Biochemist: Which surface of the target, the arsenical resistance operon repressor ArsD from Eubacterium, does this minibinder cover?

The target sequence is MKDETKFEIYEPARMTNEQKEQLRKITPLLDALIERDYSISIFNFATDEEEFLDHPIIGQALIMEGEGLLPITLINGEVKRMGTFPNNAEIGEWLQLNSEELLDILKVFREESGVGCSCGTCC

The starting binder is PPSPEEQAREVKRDFIRFLLRLIEAGVPSLEFEDLSEENREMVRMYRKRYAELMAKIEAERAQ

Computed backbone of the complex, before any changes:
Amino acid sequence: MKDETKFEIYEPARMTNEQKEQLRKITPLLDALIERDYSISIFNFATDEEEFLDHPIIGQALIMEGEGLLPITLINGEVKRMGTFPNNAEIGEWLQLNSEELLDILKVFREESGVGCSCGTCC
Amino acid sequence: PPSPEEQAREVKRDFIRFLLRLIEAGVPSLEFEDLSEENREMVRMYRKRYAELMAKIEAERAQ
Repeated sequence: MKDETKFEIYEPARMTNEQKEQLRKITPLLDALIERDYSISIFNFATDEEEFLDHPIIGQALIMEGEGLLPITLINGEVKRMGTFPNNAEIGEWLQLNSEELLDILKVFREESGVGCSCGTCC
Repeated sequence: PPSPEEQAREVKRDFIRFLLRLIEAGVPSLEFEDLSEENREMVRMYRKRYAELMAKIEAERAQ
């Protein structure tokens, strides 16, 4: 369906509150992209160790620089971000989403949370 | 005898397992500056050995 652009995040075993908030902000976009058959993978150091053990870039980053370089985001195997999660704009840029696609995905999430059932008139 | 590539791969595996053991032991942060001196020395040992092996691999590839 899409040209294969592989988006991978290698996240630390335990995240700071700031990192958890960063991930929470992008999770709706990532979930929507997965539903649209984009190649999105997120690996956690504590639960997906096999993905870290044999990875030439991630393994080297851990041993030479430490877990503090995580999260690491790769696009087609190339490092694009280290130390923080990307934001929605960066993900859209790297996956070459046009502005309409990105806004449509984010707008749907906002409309559901803000326009769901009006109290006083449901049922 | 194992090649430098195999040795480097094994050093990475041993280091990752070491970090996972620290997580299981409840060490609150794996940042180098937050580790105990004993654990920092282990990290230094792994880093030194890995760097030596990678330098050897790169020198052999440059031939």

Structural biologist: Mostly a helical stretch from target Glu49 to Gly68, plus loop residues Ala13, Arg14 and Phe45. Two binder helices and the loop between them lie across it. All structures and binding outcomes here are predictions from modeling, not measurements.

Biochemist: Binder Ala51, in the second helix, has no steady target contact. What happens to affinity with A51R?

Structural biologist: Predicted affinity rises. Arg51 lies against target Met64, which its longer side chain can presumably reach. This candidate becomes the parent, the design that further mutations build on.

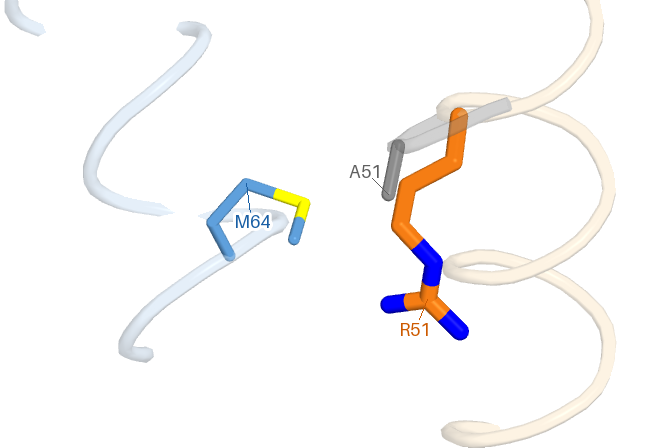
A51R beside target Met64, with the old side chain gray, the new one orange and target residues blue. Only one of the repeated predictions is pictured each time, with dashes for its possible hydrogen bonds; the description keeps to bonds found in a majority of the models.

Biochemist: How does P2M/M45A compare with the parent? Neither binder residue has a steady target contact.

Structural biologist: It probably outperforms it, and both mutations carry forward. The replacements make no steady contact either, so the gain is unexplained.

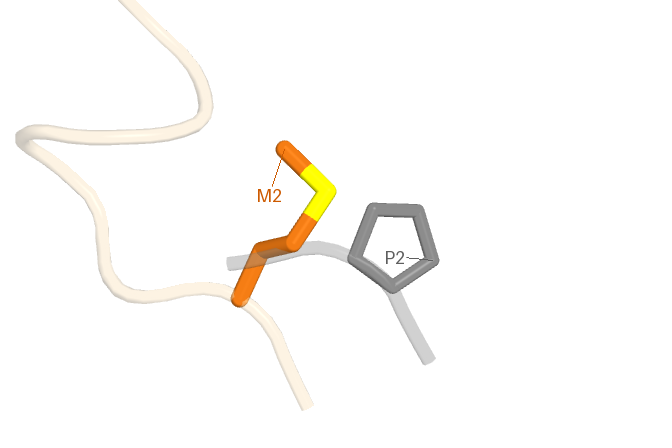
P2M, with no target residue close enough to draw.

Biochemist: What happens to binding with F15Y/R47A? Binder Phe15 packs against target Leu62 and Ile63, while Arg47 touches Ile63 and hydrogen-bonds to its backbone.

Structural biologist: It likely drops sharply, with no reliable pose. A hydroxyl may suit that hydrophobic patch poorly, and alanine cannot supply arginine's hydrogen bond.

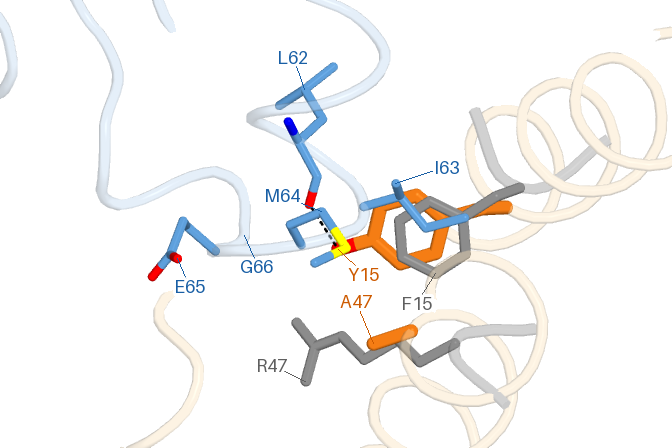
F15Y/R47A near target Leu62 through Gly66.

Biochemist: How would R47I/Y50F change the interaction? Alongside Arg47, binder Tyr50 contacts target Gln60, Ile63 and Met64, hydrogen-bonding to Gln60.

Structural biologist: It would be expected to weaken greatly, leaving the placement uncertain. Both mutations remove hydrogen-bonding groups, and either could be responsible.

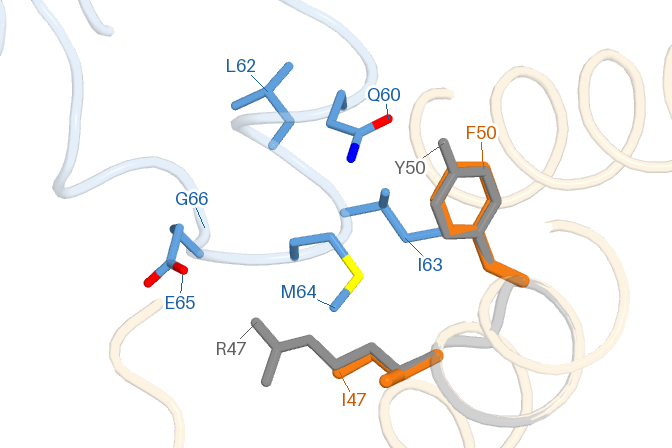
R47I/Y50F overlaid on the parent's pose, near target Gln60, Ile63 and Met64.

Biochemist: Does R9H/K12A/I57V push affinity up or down? Binder Arg9 forms a salt bridge with target Asp54, Lys12 touches target Gly59 and Ile63, and Ile57 has no steady contact.

Structural biologist: Up, in the model, making this the parent. His9 meets target Pro56, Ala12 keeps Gly59, and Val57 stays clear. Binder Arg13 gains a hydrogen bond to target Leu53's backbone, Arg17 reaches Leu53, and Ile16 reaches target Phe52, although Tyr50 loses its hydrogen bond. Smaller side chains may let the first helix settle closer.

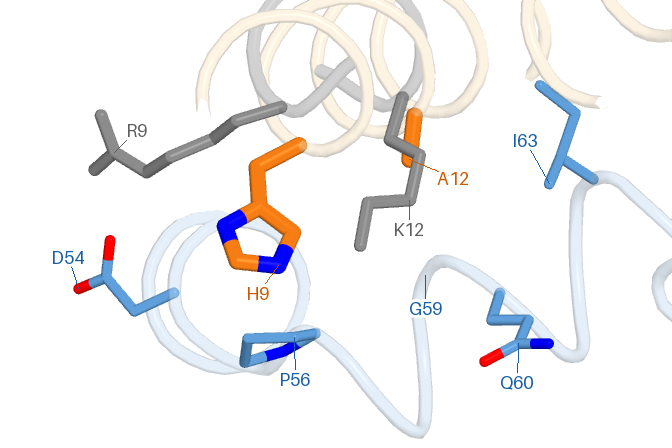
R9H and K12A near target Asp54, Pro56, Gly59 and Ile63.

Biochemist: What does P1S/I23L/R40Q do to affinity? Of these binder residues, only Ile23 has a steady contact, target Phe45.

Structural biologist: Predicted affinity holds about steady, so the parent stays. Leu23 touches target Ala13 and Phe45, apparently doing much the same hydrophobic job.

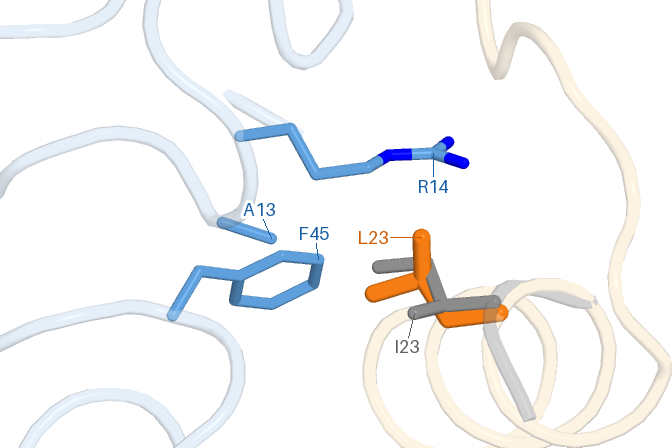
I23L near target Ala13, Arg14 and Phe45.

Biochemist: How does H9Q/V11L/F15M compare? Binder His9 rests on target Pro56, Val11 grazes Ile63, and Phe15 covers Leu62 and Ile63.

Structural biologist: It probably falls far short, and no dependable pose emerges. Flexible methionine may replace the flat ring poorly, though the mutations cannot be separated.

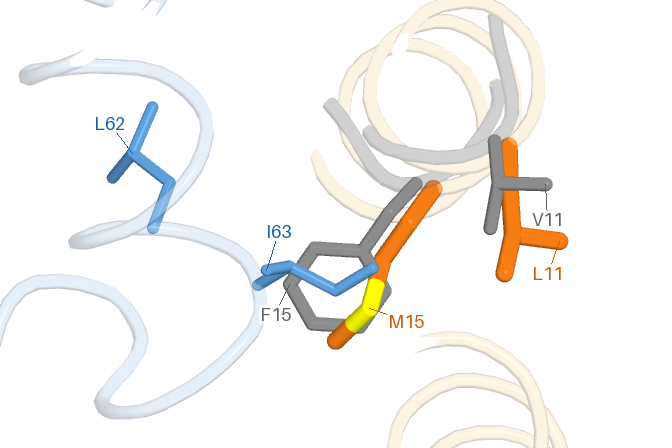
F15M and V11L near target Leu62 and Ile63.

Biochemist: And binding with L20R/L30Y/E31M? Binder Leu20 contacts target Phe45 and Glu49; in the binder's loop, Leu30 touches target Glu67 and Glu31 brushes Gly68.

Structural biologist: It likely falls steeply. Yet Arg20 forms a salt bridge with target Glu49 and hydrogen-bonds to the backbone of target Phe45 and Ala46. Tyr30 bonds to target Ala13's backbone, and Met31 lies against Gly68. These contacts don't explain the loss, though burying polar groups may cost more than the bonds repay.

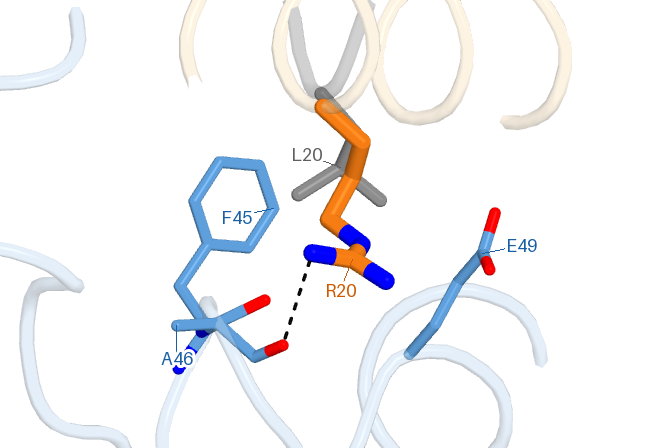
L20R near target Phe45, Ala46 and Glu49.

Biochemist: How would Y46L/K48A alter the interaction? Binder Tyr46 touches target Ile63, while Lys48 has no steady contact.

Structural biologist: It likely would change little, and the parent stays. Leu46 only skims Ile63, suggesting that the ring's contact is dispensable.

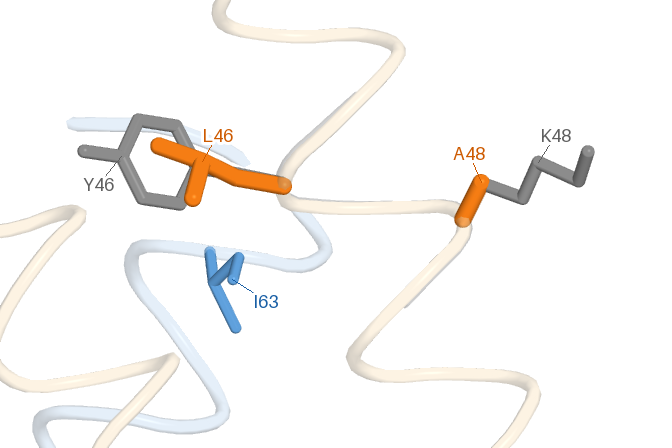
Y46L/K48A near target Ile63.

Biochemist: Which way does R17I move affinity? Binder Arg17 lies against target Leu53.

Structural biologist: Far down, by prediction, with no settled pose. This mutation stands alone, so the position matters. Short, branched isoleucine may lack the reach, or miss arginine's attraction to nearby target Glu49.

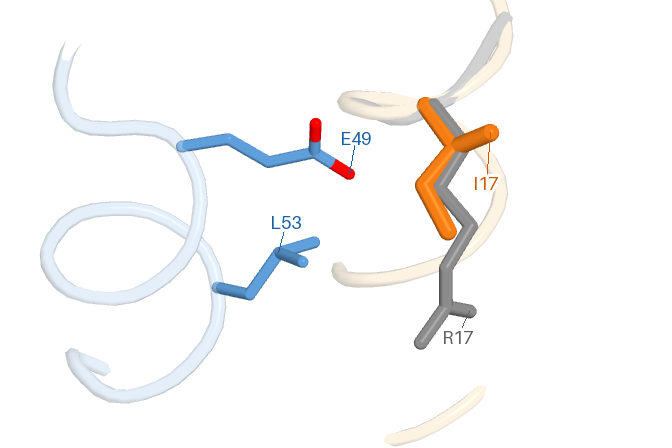
R17I overlaid on the parent's pose, near target Glu49 and Leu53.

Biochemist: What happens to affinity with R13E/L19A/Y46M? Binder Arg13 bonds to target Leu53's backbone and pairs with Asp54, Leu19 touches target Phe45, and Tyr46 touches Ile63.

Structural biologist: Predicted affinity plunges, and the placement is unreliable. Glutamate could repel Asp54, while alanine offers Phe45 less cover.

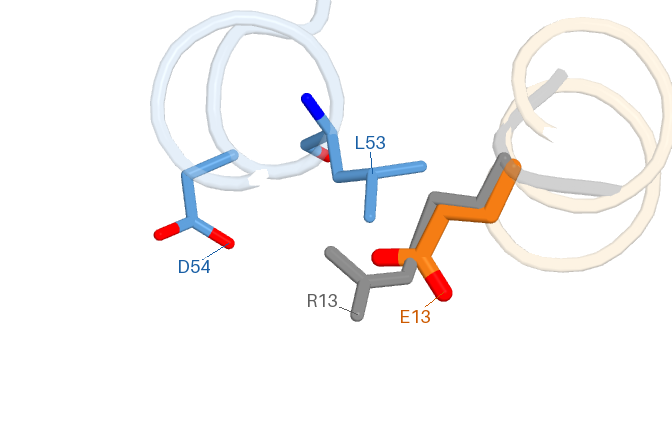
R13E overlaid on the parent's pose, near target Leu53 and Asp54.

Biochemist: How does R13L/V27E/Y50W measure up? Besides those Arg13 contacts, binder Val27 has a backbone hydrogen bond to target Arg14, and Tyr50 spans target Gln60, Ile63 and Met64.

Structural biologist: It probably underperforms badly, without a trustworthy pose. Leucine removes the charge beside Asp54 and tryptophan may crowd its site, but neither is isolated.

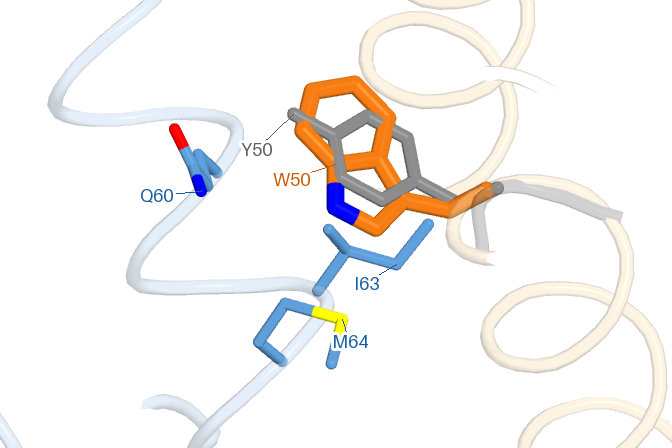
Y50W overlaid on the parent's pose, near target Gln60, Ile63 and Met64.

Biochemist: What about binding with R13K/Y50H, at two of those same positions?

Structural biologist: It likely goes down. Lys13 keeps only its packing against target Leu53, and His50 only target Ile63. Binder Tyr46 and Arg51 also lose their contacts, so the smaller ring may loosen the second helix's hold.

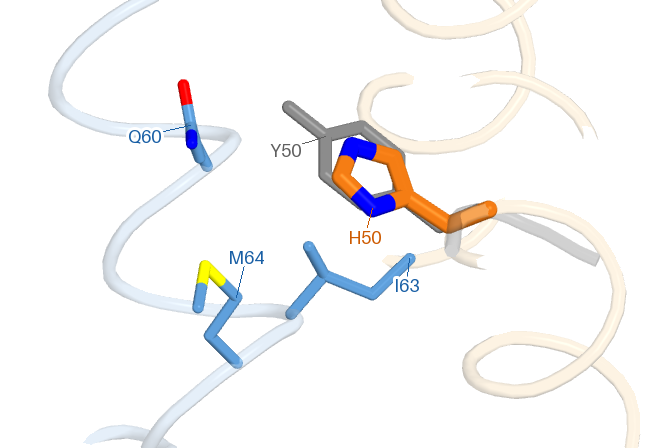
Y50H near target Gln60, Ile63 and Met64.

Biochemist: How would F15H/L30Y/Y50V affect the interaction? Binder Phe15 and Tyr50 flank target Ile63, and Leu30 touches target Glu67.

Structural biologist: Modeling suggests a severe weakening, with no clear pose. Polar histidine and small valine could both leave Ile63 poorly covered.

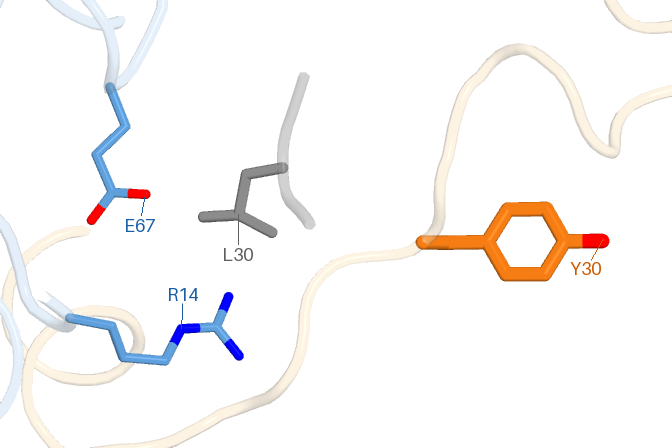
L30Y overlaid on the parent's pose, near target Arg14 and Glu67.

Biochemist: Up or down for S3T/R13K/M42R? Binder Ser3 and Met42 have no steady contacts, while Arg13 engages target Leu53 and Asp54.

Structural biologist: Predicted affinity goes up, and this becomes the parent. Lys13 touches Leu53 without the salt bridge or hydrogen bond, and the other two make no steady contact, so contacts don't explain the gain. Lysine's tolerance here points to Y50H as the likelier liability in R13K/Y50H.

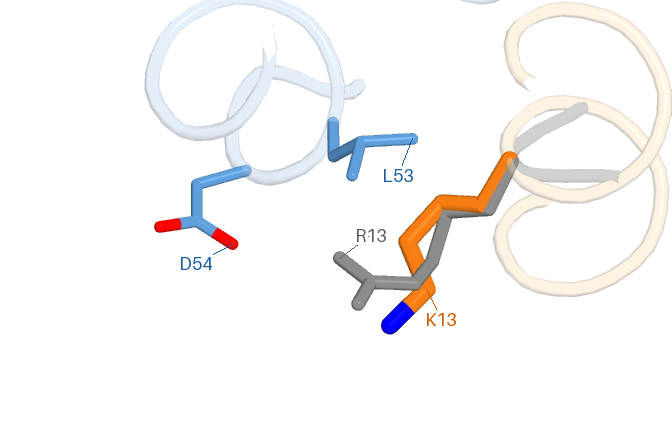
R13K near target Leu53 and Asp54.

Biochemist: What does V11T/L19Y do to affinity? Binder Val11 grazes target Ile63, and Leu19 sits against target Phe45.

Structural biologist: Computed affinity falls a long way. Thr11 still grazes Ile63, while Tyr19 touches Phe45 and reaches target Gly66. The ring may be too bulky, though threonine could also destabilize the helix.

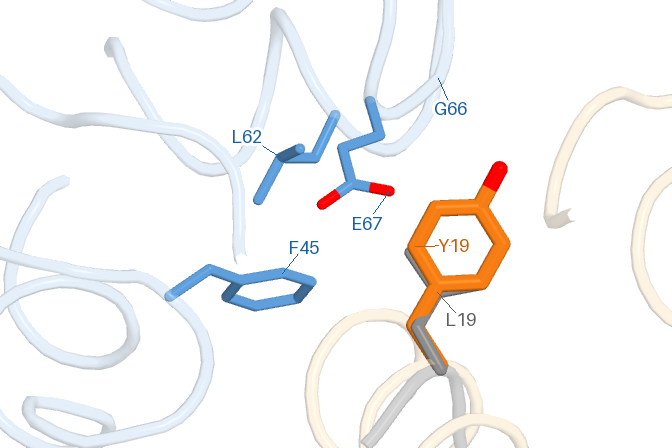
L19Y near target Phe45, Leu62, Gly66 and Glu67.

Biochemist: How does A12W/S29Y/Y50N compare? Binder Ala12 faces target Gly59, Ser29 brushes target Arg14, and Tyr50 spans Gln60, Ile63 and Met64.

Structural biologist: It probably does far worse, and its position is uncertain. Tryptophan may not fit against Gly59, and asparagine gives up tyrosine's broad surface.

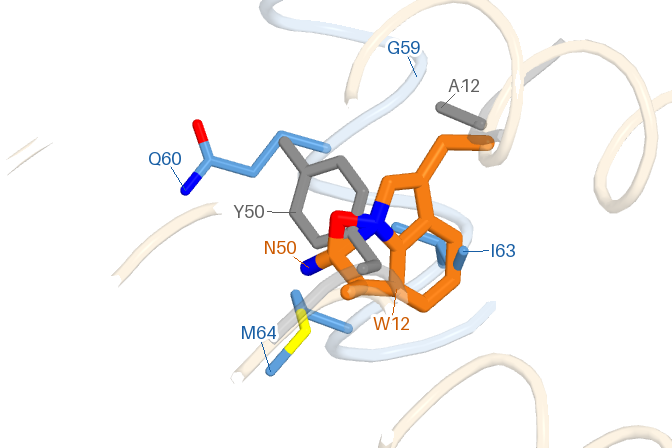
A12W and Y50N overlaid on the parent's pose, near target Gly59, Gln60, Ile63 and Met64.

Biochemist: What happens to binding with H9Y? In this parent, binder His9 touches target Pro56 and hydrogen-bonds to target Leu53's backbone.

Structural biologist: It likely decreases. Tyr9 keeps both contacts and adds packing and a hydrogen bond to target Asp54's backbone. Contacts don't account for the decline; perhaps the smaller ring fits more easily.

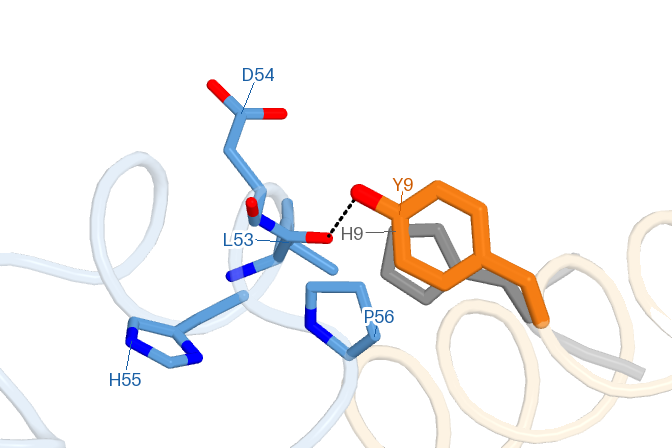
H9Y near target Leu53 through Pro56.

Biochemist: How would H9F/K13R/I23Y change the interaction? Binder His9 and Lys13 both engage target Leu53, with His9 also on Pro56, and Ile23 touches target Phe45.

Structural biologist: It is expected to weaken markedly. Arg13 regains its hydrogen bond and salt bridge, but Phe9 meets target Asp54 and Pro56 without a hydrogen bond, and Tyr23 trades Phe45 for target Ala13, Arg14 and Ala46. Either ring may be oversized.

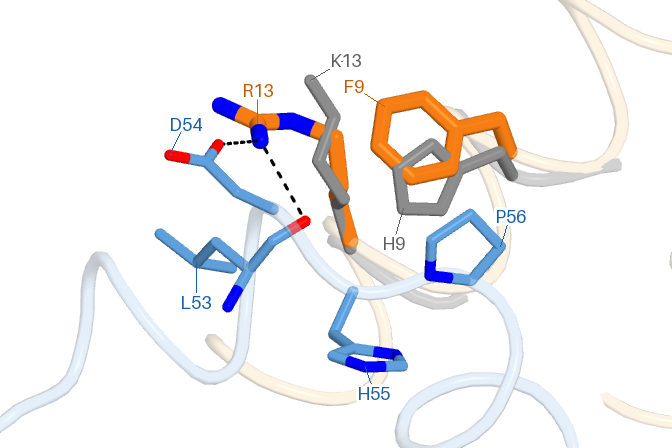
H9F and K13R near target Leu53 through Pro56.

Biochemist: Which design comes out best overall?

Structural biologist: The one combining A51R, P2M/M45A, R9H/K12A/I57V and S3T/R13K/M42R. It is predicted to bind far better than the start, with a confidently modeled interface.

Its sequence is PMTPEEQAHEVAKDFIRFLLRLIEAGVPSLEFEDLSEENRERVRAYRKRYRELMAKVEAERAQ

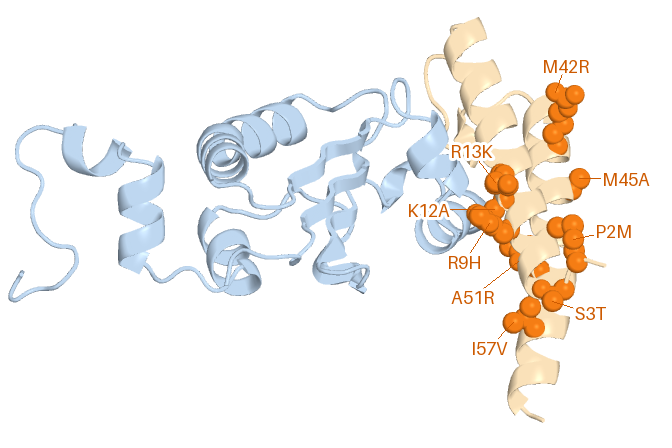
The final complex, with the target pale blue, the binder pale orange and side chains differing from the start as orange spheres.

Biochemist: So what does this target want from a binder?

Structural biologist: The predictions favor a hydrophobic center: binder Phe15 on target Leu62 and Ile63, with aliphatic side chains at binder positions 16, 19, 20 and 23 around target Phe45. Along the first helix, they favor histidine at 9, a small residue at 12 facing target Gly59, lysine or arginine at 13, and Arg17 against target Leu53. In the second, binder Arg47, Tyr50 and Arg51 hold target Ile63 and Met64, while Val27 and Leu30 in the loop meet target Arg14 and Glu67.

The clearest things to avoid are isoleucine at binder position 17 and tyrosine at 9. Replacing Phe15, Arg47 or Tyr50, or putting bulky rings at 12, 19 or 23, also looks unfavorable, though that evidence comes from combined mutations. Extra contacts alone do not ensure better predicted binding.